Side-chain replacements in a minibinder against a winged helix-turn-helix regulator

The starting design is a helical minibinder of 88 residues, modelled against a winged helix-turn-helix transcriptional regulator from Actinomycetes. All structures and outcomes here are computed predictions, and real binding may differ.

Target sequence, possibly one domain of the protein: MPAFNPDDAGPGYLYVRVADHITARIDVGELRPGARIPGERDLAAEYGVSLGTIRKTARVLRARGLVITLRHKGTYIRHPDARNATTHDSGTGGRGHFEPFPS

Starting binder sequence: MITLEDIQVVLLVQMPGGDEVYYEFKKLERENPGEAPSVVLFRFVERFPRKARRKFRKALREVLEDPDLSPEARRELRALARKLARAQ

Structure prediction before any mutation:
């Protein structure tokens, strides 16, 4: 992944841009399920942003279902299967009439 | 609220074997439908060396302190902790 530059002019709020960058790192496999995200101070230093920005970023990542925070242990990347566990797509993709019912 | 599956991911990927460990656990879970999660986890964790099991038990106790565990997660993880304590 390319490094994040907080000084680049980009669309949207800074904390959303940081959240998008972290999301991309998850998507490409740099940050693996179950991995611990660095503490807030270390992450703020890594991204060149304030602690306040990182705290807002973390709220966005949690709202996206990408991370969980364990009290006194830190914030961890959720597994895609856990993130999608509550989402059900009951095979309504495509035409149900076209797909024969299996016996 | 923190689900049982969230904790399974966090604890299992820290075992020797990394990400593959979680998938091996999910395979065992699929092979044993209807078994309580604490029972399947106990069987799986027993497969590991003593040092890894001790680290797992320590991490498990720490997770059980979190007030945001779902009722299912708390119940099953407490049952697991009791099973591991008896087996040590």
């Amino acid at each position: 992944m390319p490094a994040f530059n907080p000084d680049d002019a980009g669309p949207g709020y800074l904390y959303v841009r940081v959240a998008d960058h972290i999301t991309a790192r998850i998507d490409v496999g740099e940050l693996r399920p179950g991995a611990r995200i660095p503490g807030e101070r270390d992450l703020a230093a890594e991204y060149g942003v304030s602690l306040g920005t990182i705290r807002k970023t973390a709220r966005v990542l949690r709202a996206r279902g990408l991370v969980i925070t364990l009290r006194h242990k830190g914030t961890y990347i959720r597994h895609p299967d856990a993130r999608n566990a509550t989402t059900h797509d009951s095979g309504t993709g495509g035409r149900g009439h076209f797909e024969p019912f299996p016996s | 609220m923190i689900t049982l599956e969230d904790i399974q991911v966090v604890l299992l990927v820290q075992m020797p074997g990394g990400d593959e460990v979680y998938y091996e656990f999910k395979k065992l879970e699929r092979e044993n439908p209807g078994e309580a999660p604490s029972v399947v986890l106990f069987r799986f964790v027993e497969r590991f060396p003593r040092k890894a099991r001790r680290k797992f038990r320590k991490a498990l106790r720490e997770v059980l302190e979190d007030p945001d565990l779902s009722p299912e997660a708390r119940r099953e993880l407490r049952a697991l902790a009791r099973k591991l304590a008896r087996a040590q």

The binder's first helix lies across the target's strands and nearby loops. Binder Ile2, Ile7 and Val10 gather around target Leu70, with Val10 also meeting target Tyr76. Binder Asp6 touches target Ile68 and forms a salt bridge with Arg78. Binder Glu5 rests on target Ala82, binder Val9 on target Pro33 and His79, and binder Val13 on target Gly34.

From the binder's second helix, Asp19 pairs with target Arg32, while Tyr22 and Tyr23 meet target His79. Binder Glu62, in the fourth helix, pairs with target Lys73, and Asp66 and Pro67 in the following loop touch target Arg71. Each mutant is compared with the parent sequence, meaning the best design so far, and every replacement is in the binder.

Q: Asp6 touches target Ile68 and pairs with Arg78. What does Asp6 to Leu do?

A: The mutant comes out behind in the prediction, with no reliable placement on the target. Leucine could suit a nonpolar neighbor, but probably cannot make up for the missing charge pair.

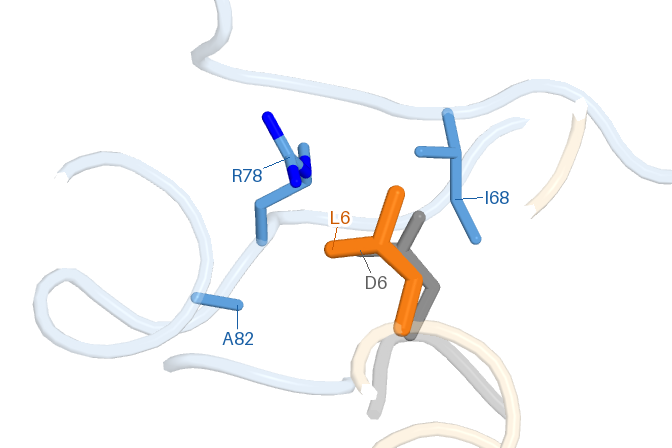
Asp6 to Leu laid onto the parent's pose, with the old side chain gray, the new one orange, and target Ile68, Arg78 and Ala82 blue. The close-ups each come from a single predicted structure, whose polar contacts are dashed; some don't hold up in repeat predictions, and the text doesn't count them.

Q: Ile2, in the loop before the first helix, rests on target Leu70. How does Ile2 to Phe fare?

A: It is a predicted loss, and the binding geometry becomes uncertain. A rigid ring may fit this spot less well than a branched aliphatic chain.

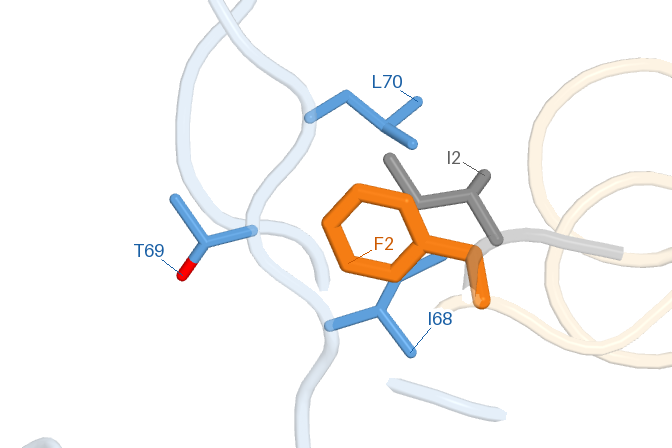
Ile2 to Phe beside target Ile68, Thr69 and Leu70.

Q: The loop residue Pro67 lies against target Arg71. What follows from Pro67 to Tyr?

A: Predicted affinity falls, and no dependable arrangement emerges. Proline restricts the backbone, so removing it may loosen the loop that meets the arginine.

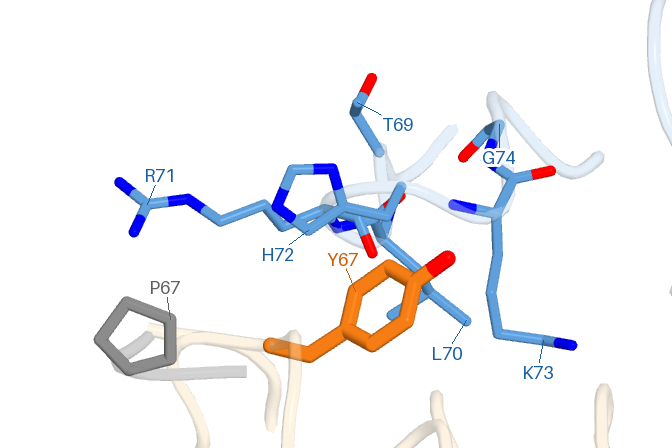
Pro67 to Tyr laid onto the parent's pose, near target Leu70, Arg71, His72 and Lys73.

Q: Glu5, in the first helix, touches target Ala82. What about Glu5 to Asp?

A: The two come out about level, and the parent sequence stays. Aspartate keeps both the charge and the contact, which suggests that the extra length matters little.

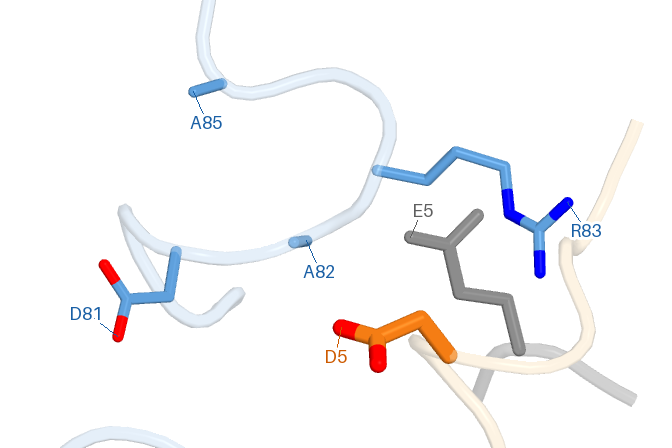
Glu5 to Asp near target Asp81, Ala82 and Arg83.

Q: Val9, in the same helix, sits against target Pro33 and His79. What happens with Val9 to Phe?

A: This is a predicted gain, and Phe9 enters the parent sequence. The ring keeps both partners and reaches target Gly34, although binder Glu5 leaves target Ala82. It probably fills the space between these target loops more fully than valine does.

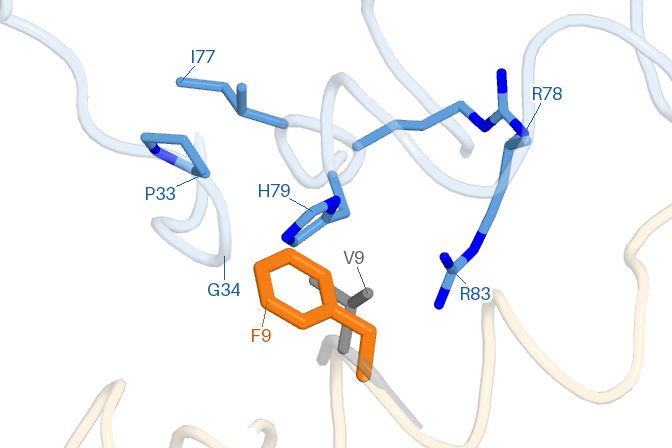
Val9 to Phe among target Pro33, Gly34, Arg78 and His79.

Q: Val63, in the fourth helix, only grazes target Leu70 and Lys73. How does Val63 to Leu compare?

A: It is inferior by the score. Leucine does settle against target Leu70, so the contacts alone do not explain the loss.

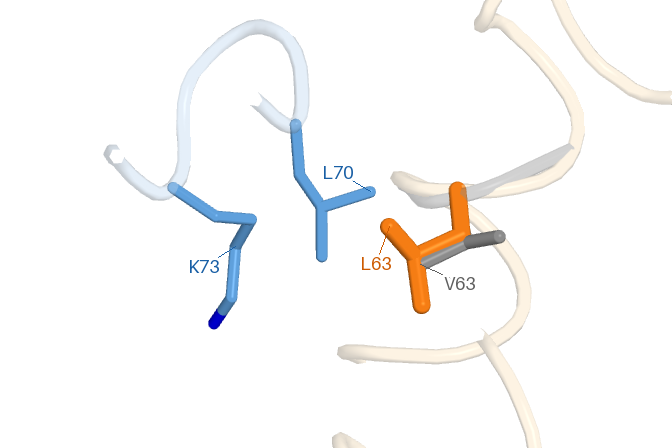
Val63 to Leu by target Leu70 and Lys73, with the parent laid onto the new pose.

Q: Ile2 leans on target Leu70. What is the effect of Ile2 to Thr?

A: The replacement is computed to be unfavorable. The binder shifts, and threonine meets target Ile68 in place of Leu70. Together with the phenylalanine result, this suggests that isoleucine's shape and nonpolar surface both matter.

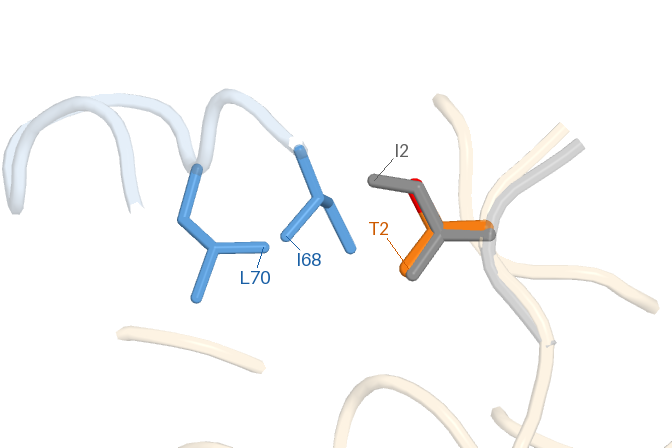
Ile2 to Thr by target Ile68 and Leu70, with the parent laid onto the new pose.

Q: Phe9 covers target Pro33, Gly34 and His79. Where does Phe9 to Trp lead?

A: It leads to a predicted loss. Tryptophan keeps those partners, adds target Arg78 and hydrogen bonds to the backbone of target Ile77, while binder Val10 gains target Ile68. The larger ring may be awkward to accommodate, but the contacts themselves reveal no cost.

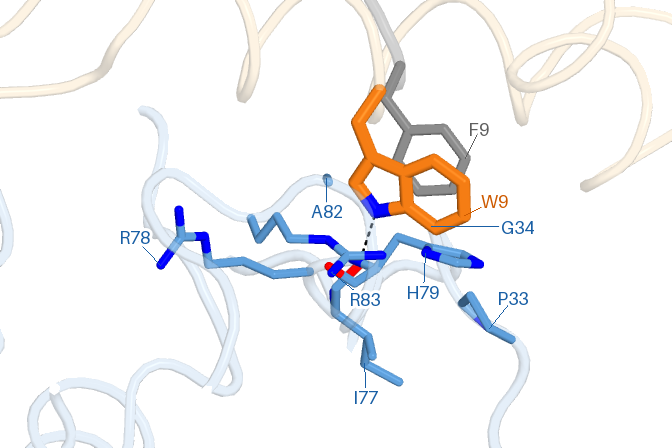
Phe9 to Trp among target Pro33, Gly34, Ile77, Arg78 and His79.

Q: Starting from the same ring on target Pro33, Gly34 and His79, what does Phe9 to Arg do?

A: Predicted affinity falls sharply, and the binder cannot be placed with any certainty. A flexible, charged chain probably packs poorly here and may be repelled by target Arg78.

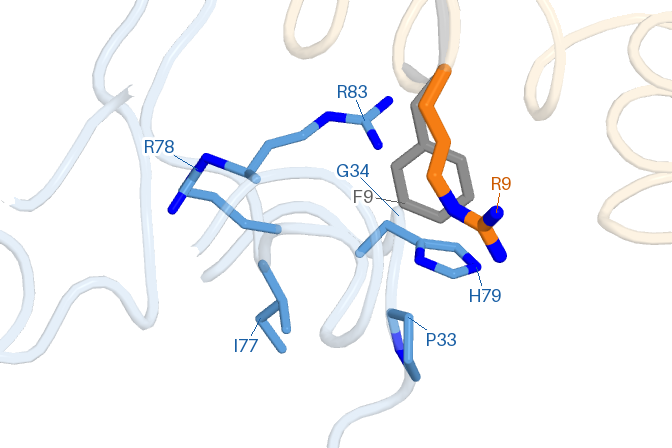
Phe9 to Arg laid onto the parent's pose, near target Pro33, Gly34, Arg78 and His79.

Q: And Phe9 to His, at that same patch of target Pro33, Gly34 and His79?

A: This mutant comes out behind in the prediction. Histidine touches target Pro33 and His79 and hydrogen bonds to the latter's backbone, and binder Glu5 returns to target Ala82. Contact with target Gly34 is lost, however, so the smaller, more polar ring seems to cover the patch less well.

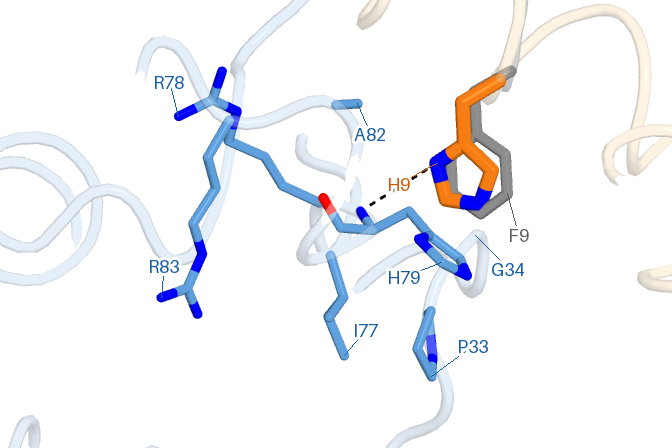
Phe9 to His among target Pro33, Gly34, His79 and Ala82.

Q: Lys27, in the second helix, has no consistent contact with the target. What comes of Lys27 to Arg?

A: Predicted affinity is essentially unchanged, and Lys27 stays. Arginine finds no lasting partner either, as might be expected for a like-for-like charge away from the interface.

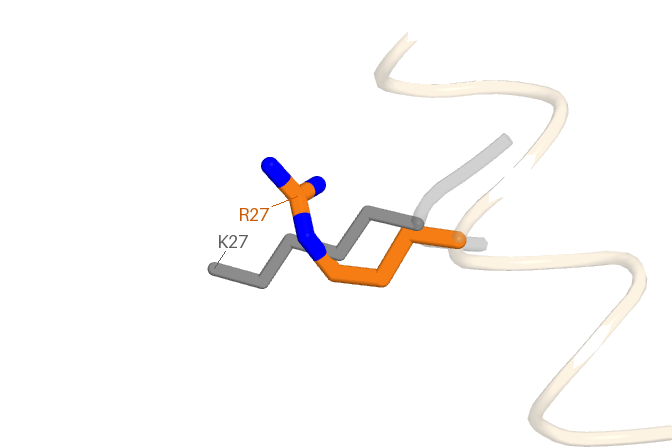
Lys27 to Arg, with no target residue near enough to draw.

Q: Asp6 lies against target Ile68 and bridges to Arg78. How does Asp6 to Ser turn out?

A: It is a large predicted loss, leaving no trustworthy pose. Serine is polar but uncharged, so the missing salt bridge is a likely cause.

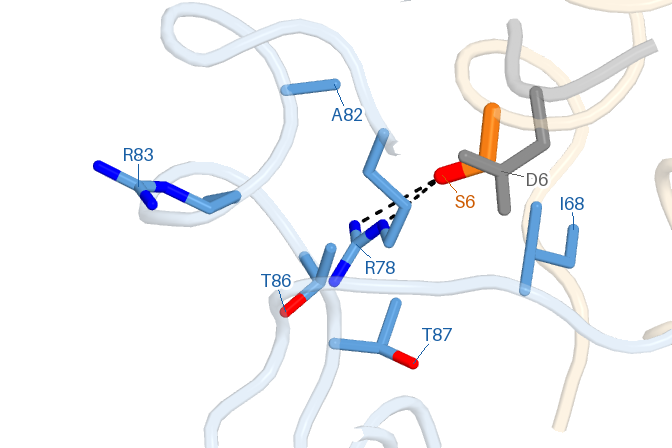
Asp6 to Ser near target Ile68, Arg78 and Arg83.

Q: Glu62, in the fourth helix, forms a salt bridge with target Lys73. What happens with Glu62 to Trp?

A: The change is computed to be unfavorable. Tryptophan lies against the lysine, but that packing apparently does not repay the lost attraction between charges.

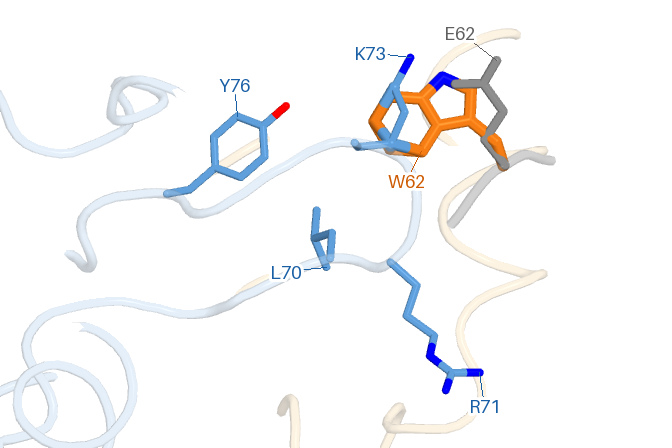
Glu62 to Trp beside target Leu70, Arg71, Lys73 and Tyr76.

Q: Back at Asp6, with its target partners Ile68 and Arg78, what about Asp6 to Glu?

A: The mutant comes out far behind in the prediction, and its position on the target is unresolved. The charge is the same, so the extra methylene probably puts the carboxylate in an unsuitable place.

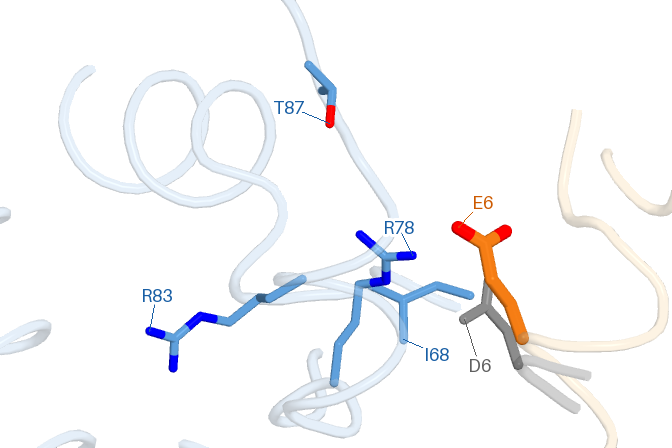
Asp6 to Glu near target Ile68, Arg78 and Arg83.

Q: Asp6 still meets target Ile68 and Arg78. How does Asp6 to Leu fare now that the parent sequence carries Phe9?

A: It is far inferior by the score, again without a reliable pose. Taken together, leucine, serine and glutamate suggest that this site needs a negative charge at aspartate's particular reach.

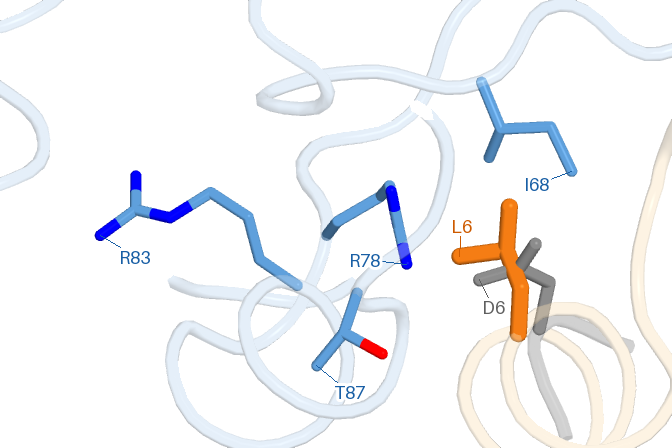
Asp6 to Leu near target Ile68, Arg78, Arg83 and Thr87.

Q: Asp19, in the second helix, forms a salt bridge with target Arg32. What does Asp19 to Tyr do?

A: Predicted affinity rises, and Tyr19 joins Phe9 in the parent sequence. The salt bridge is gone, but tyrosine rests on target Pro33 and hydrogen bonds to its backbone, while binder Ile2 gains target Ile68. Ring packing with a backbone bond probably offers more here than the charge pair did.

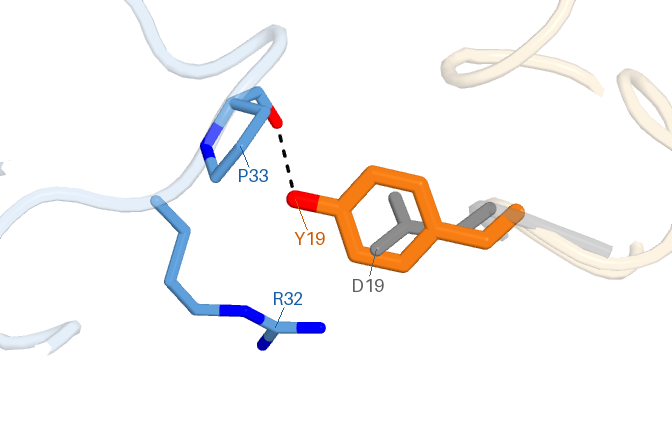
Asp19 to Tyr beside target Arg32 and Pro33.

Q: With Tyr19 present, Phe9 touches target Pro33, Gly34, Arg78 and His79. How does Phe9 to Arg compare in this setting?

A: Once more it is a large predicted loss, with no credible placement of the binder. The tyrosine on target Pro33 apparently cannot stand in for the ring at binder position 9.

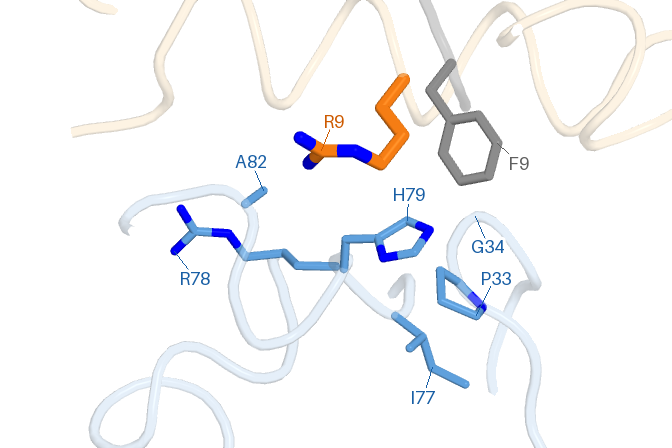
Phe9 to Arg among target Pro33, Gly34, Arg78 and His79.

Q: Val63 makes only glancing contact with target Leu70 and Lys73. What follows from Val63 to Met?

A: Predicted affinity falls. Methionine reaches target Leu70, but binder Ile7 loses that same residue and binder Ile2 loses target Ile68. Since leucine also fell behind, a longer chain here may crowd the arrangement around target Leu70.

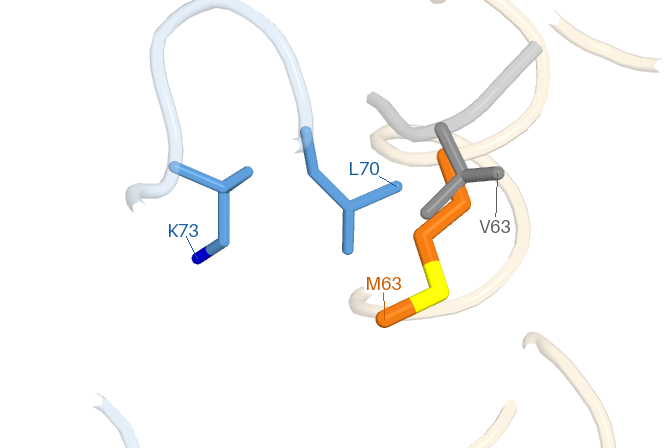
Val63 to Met beside target Leu70 and Lys73.

Q: Leu11, in the first helix, has no persistent target contact. What is the effect of Leu11 to Phe?

A: The mutant comes out ahead in the prediction, and Phe11 is kept. The ring only brushes target Leu70, but the binder shifts. Binder Val13 settles back on target Gly34, binder Gln14 hydrogen bonds to that glycine's backbone, and binder Asp66 again lies against target Arg71. The benefit is probably indirect, arising from how the binder is seated.

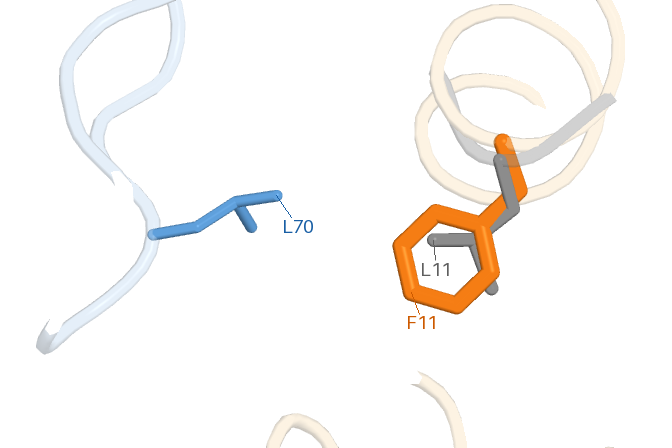
Leu11 to Phe near target Leu70, with the parent laid onto the new pose.

The best design carries Val9 to Phe, Leu11 to Phe and Asp19 to Tyr. It comes out far ahead of the starting design in the prediction, and its interface is modelled with confidence.

Final binder sequence: MITLEDIQFVFLVQMPGGYEVYYEFKKLERENPGEAPSVVLFRFVERFPRKARRKFRKALREVLEDPDLSPEARRELRALARKLARAQ

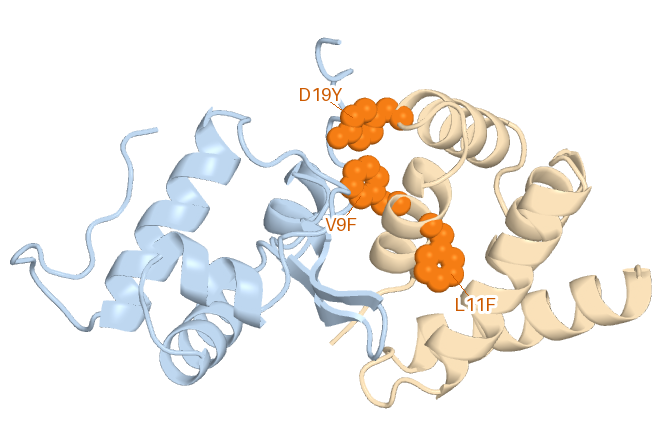
The whole final complex, with the target pale blue, the binder pale orange and the side chains that differ from the start as orange spheres.

The predictions favor a binder anchored by Asp6 and Phe9. Position 6 calls for a short acidic side chain beside target Ile68 and Arg78, and even glutamate is a poor substitute. Position 9 calls for a nonpolar ring of phenylalanine's size across target Pro33, Gly34, Arg78 and His79. Valine, histidine and tryptophan do less well there, and arginine far less well.

Around these anchors, the predictions favor tyrosine at binder position 19, on target Pro33 and its backbone, and phenylalanine at position 11, which appears to help seat the first helix against target Gly34. They also favor keeping binder Ile2 on target Leu70, binder Glu62 paired with target Lys73, and binder Pro67 against target Arg71. The changes to avoid are aromatic rings at those three binder positions, threonine at position 2, and longer chains at position 63, where closer contact with target Leu70 comes with lower predicted affinity.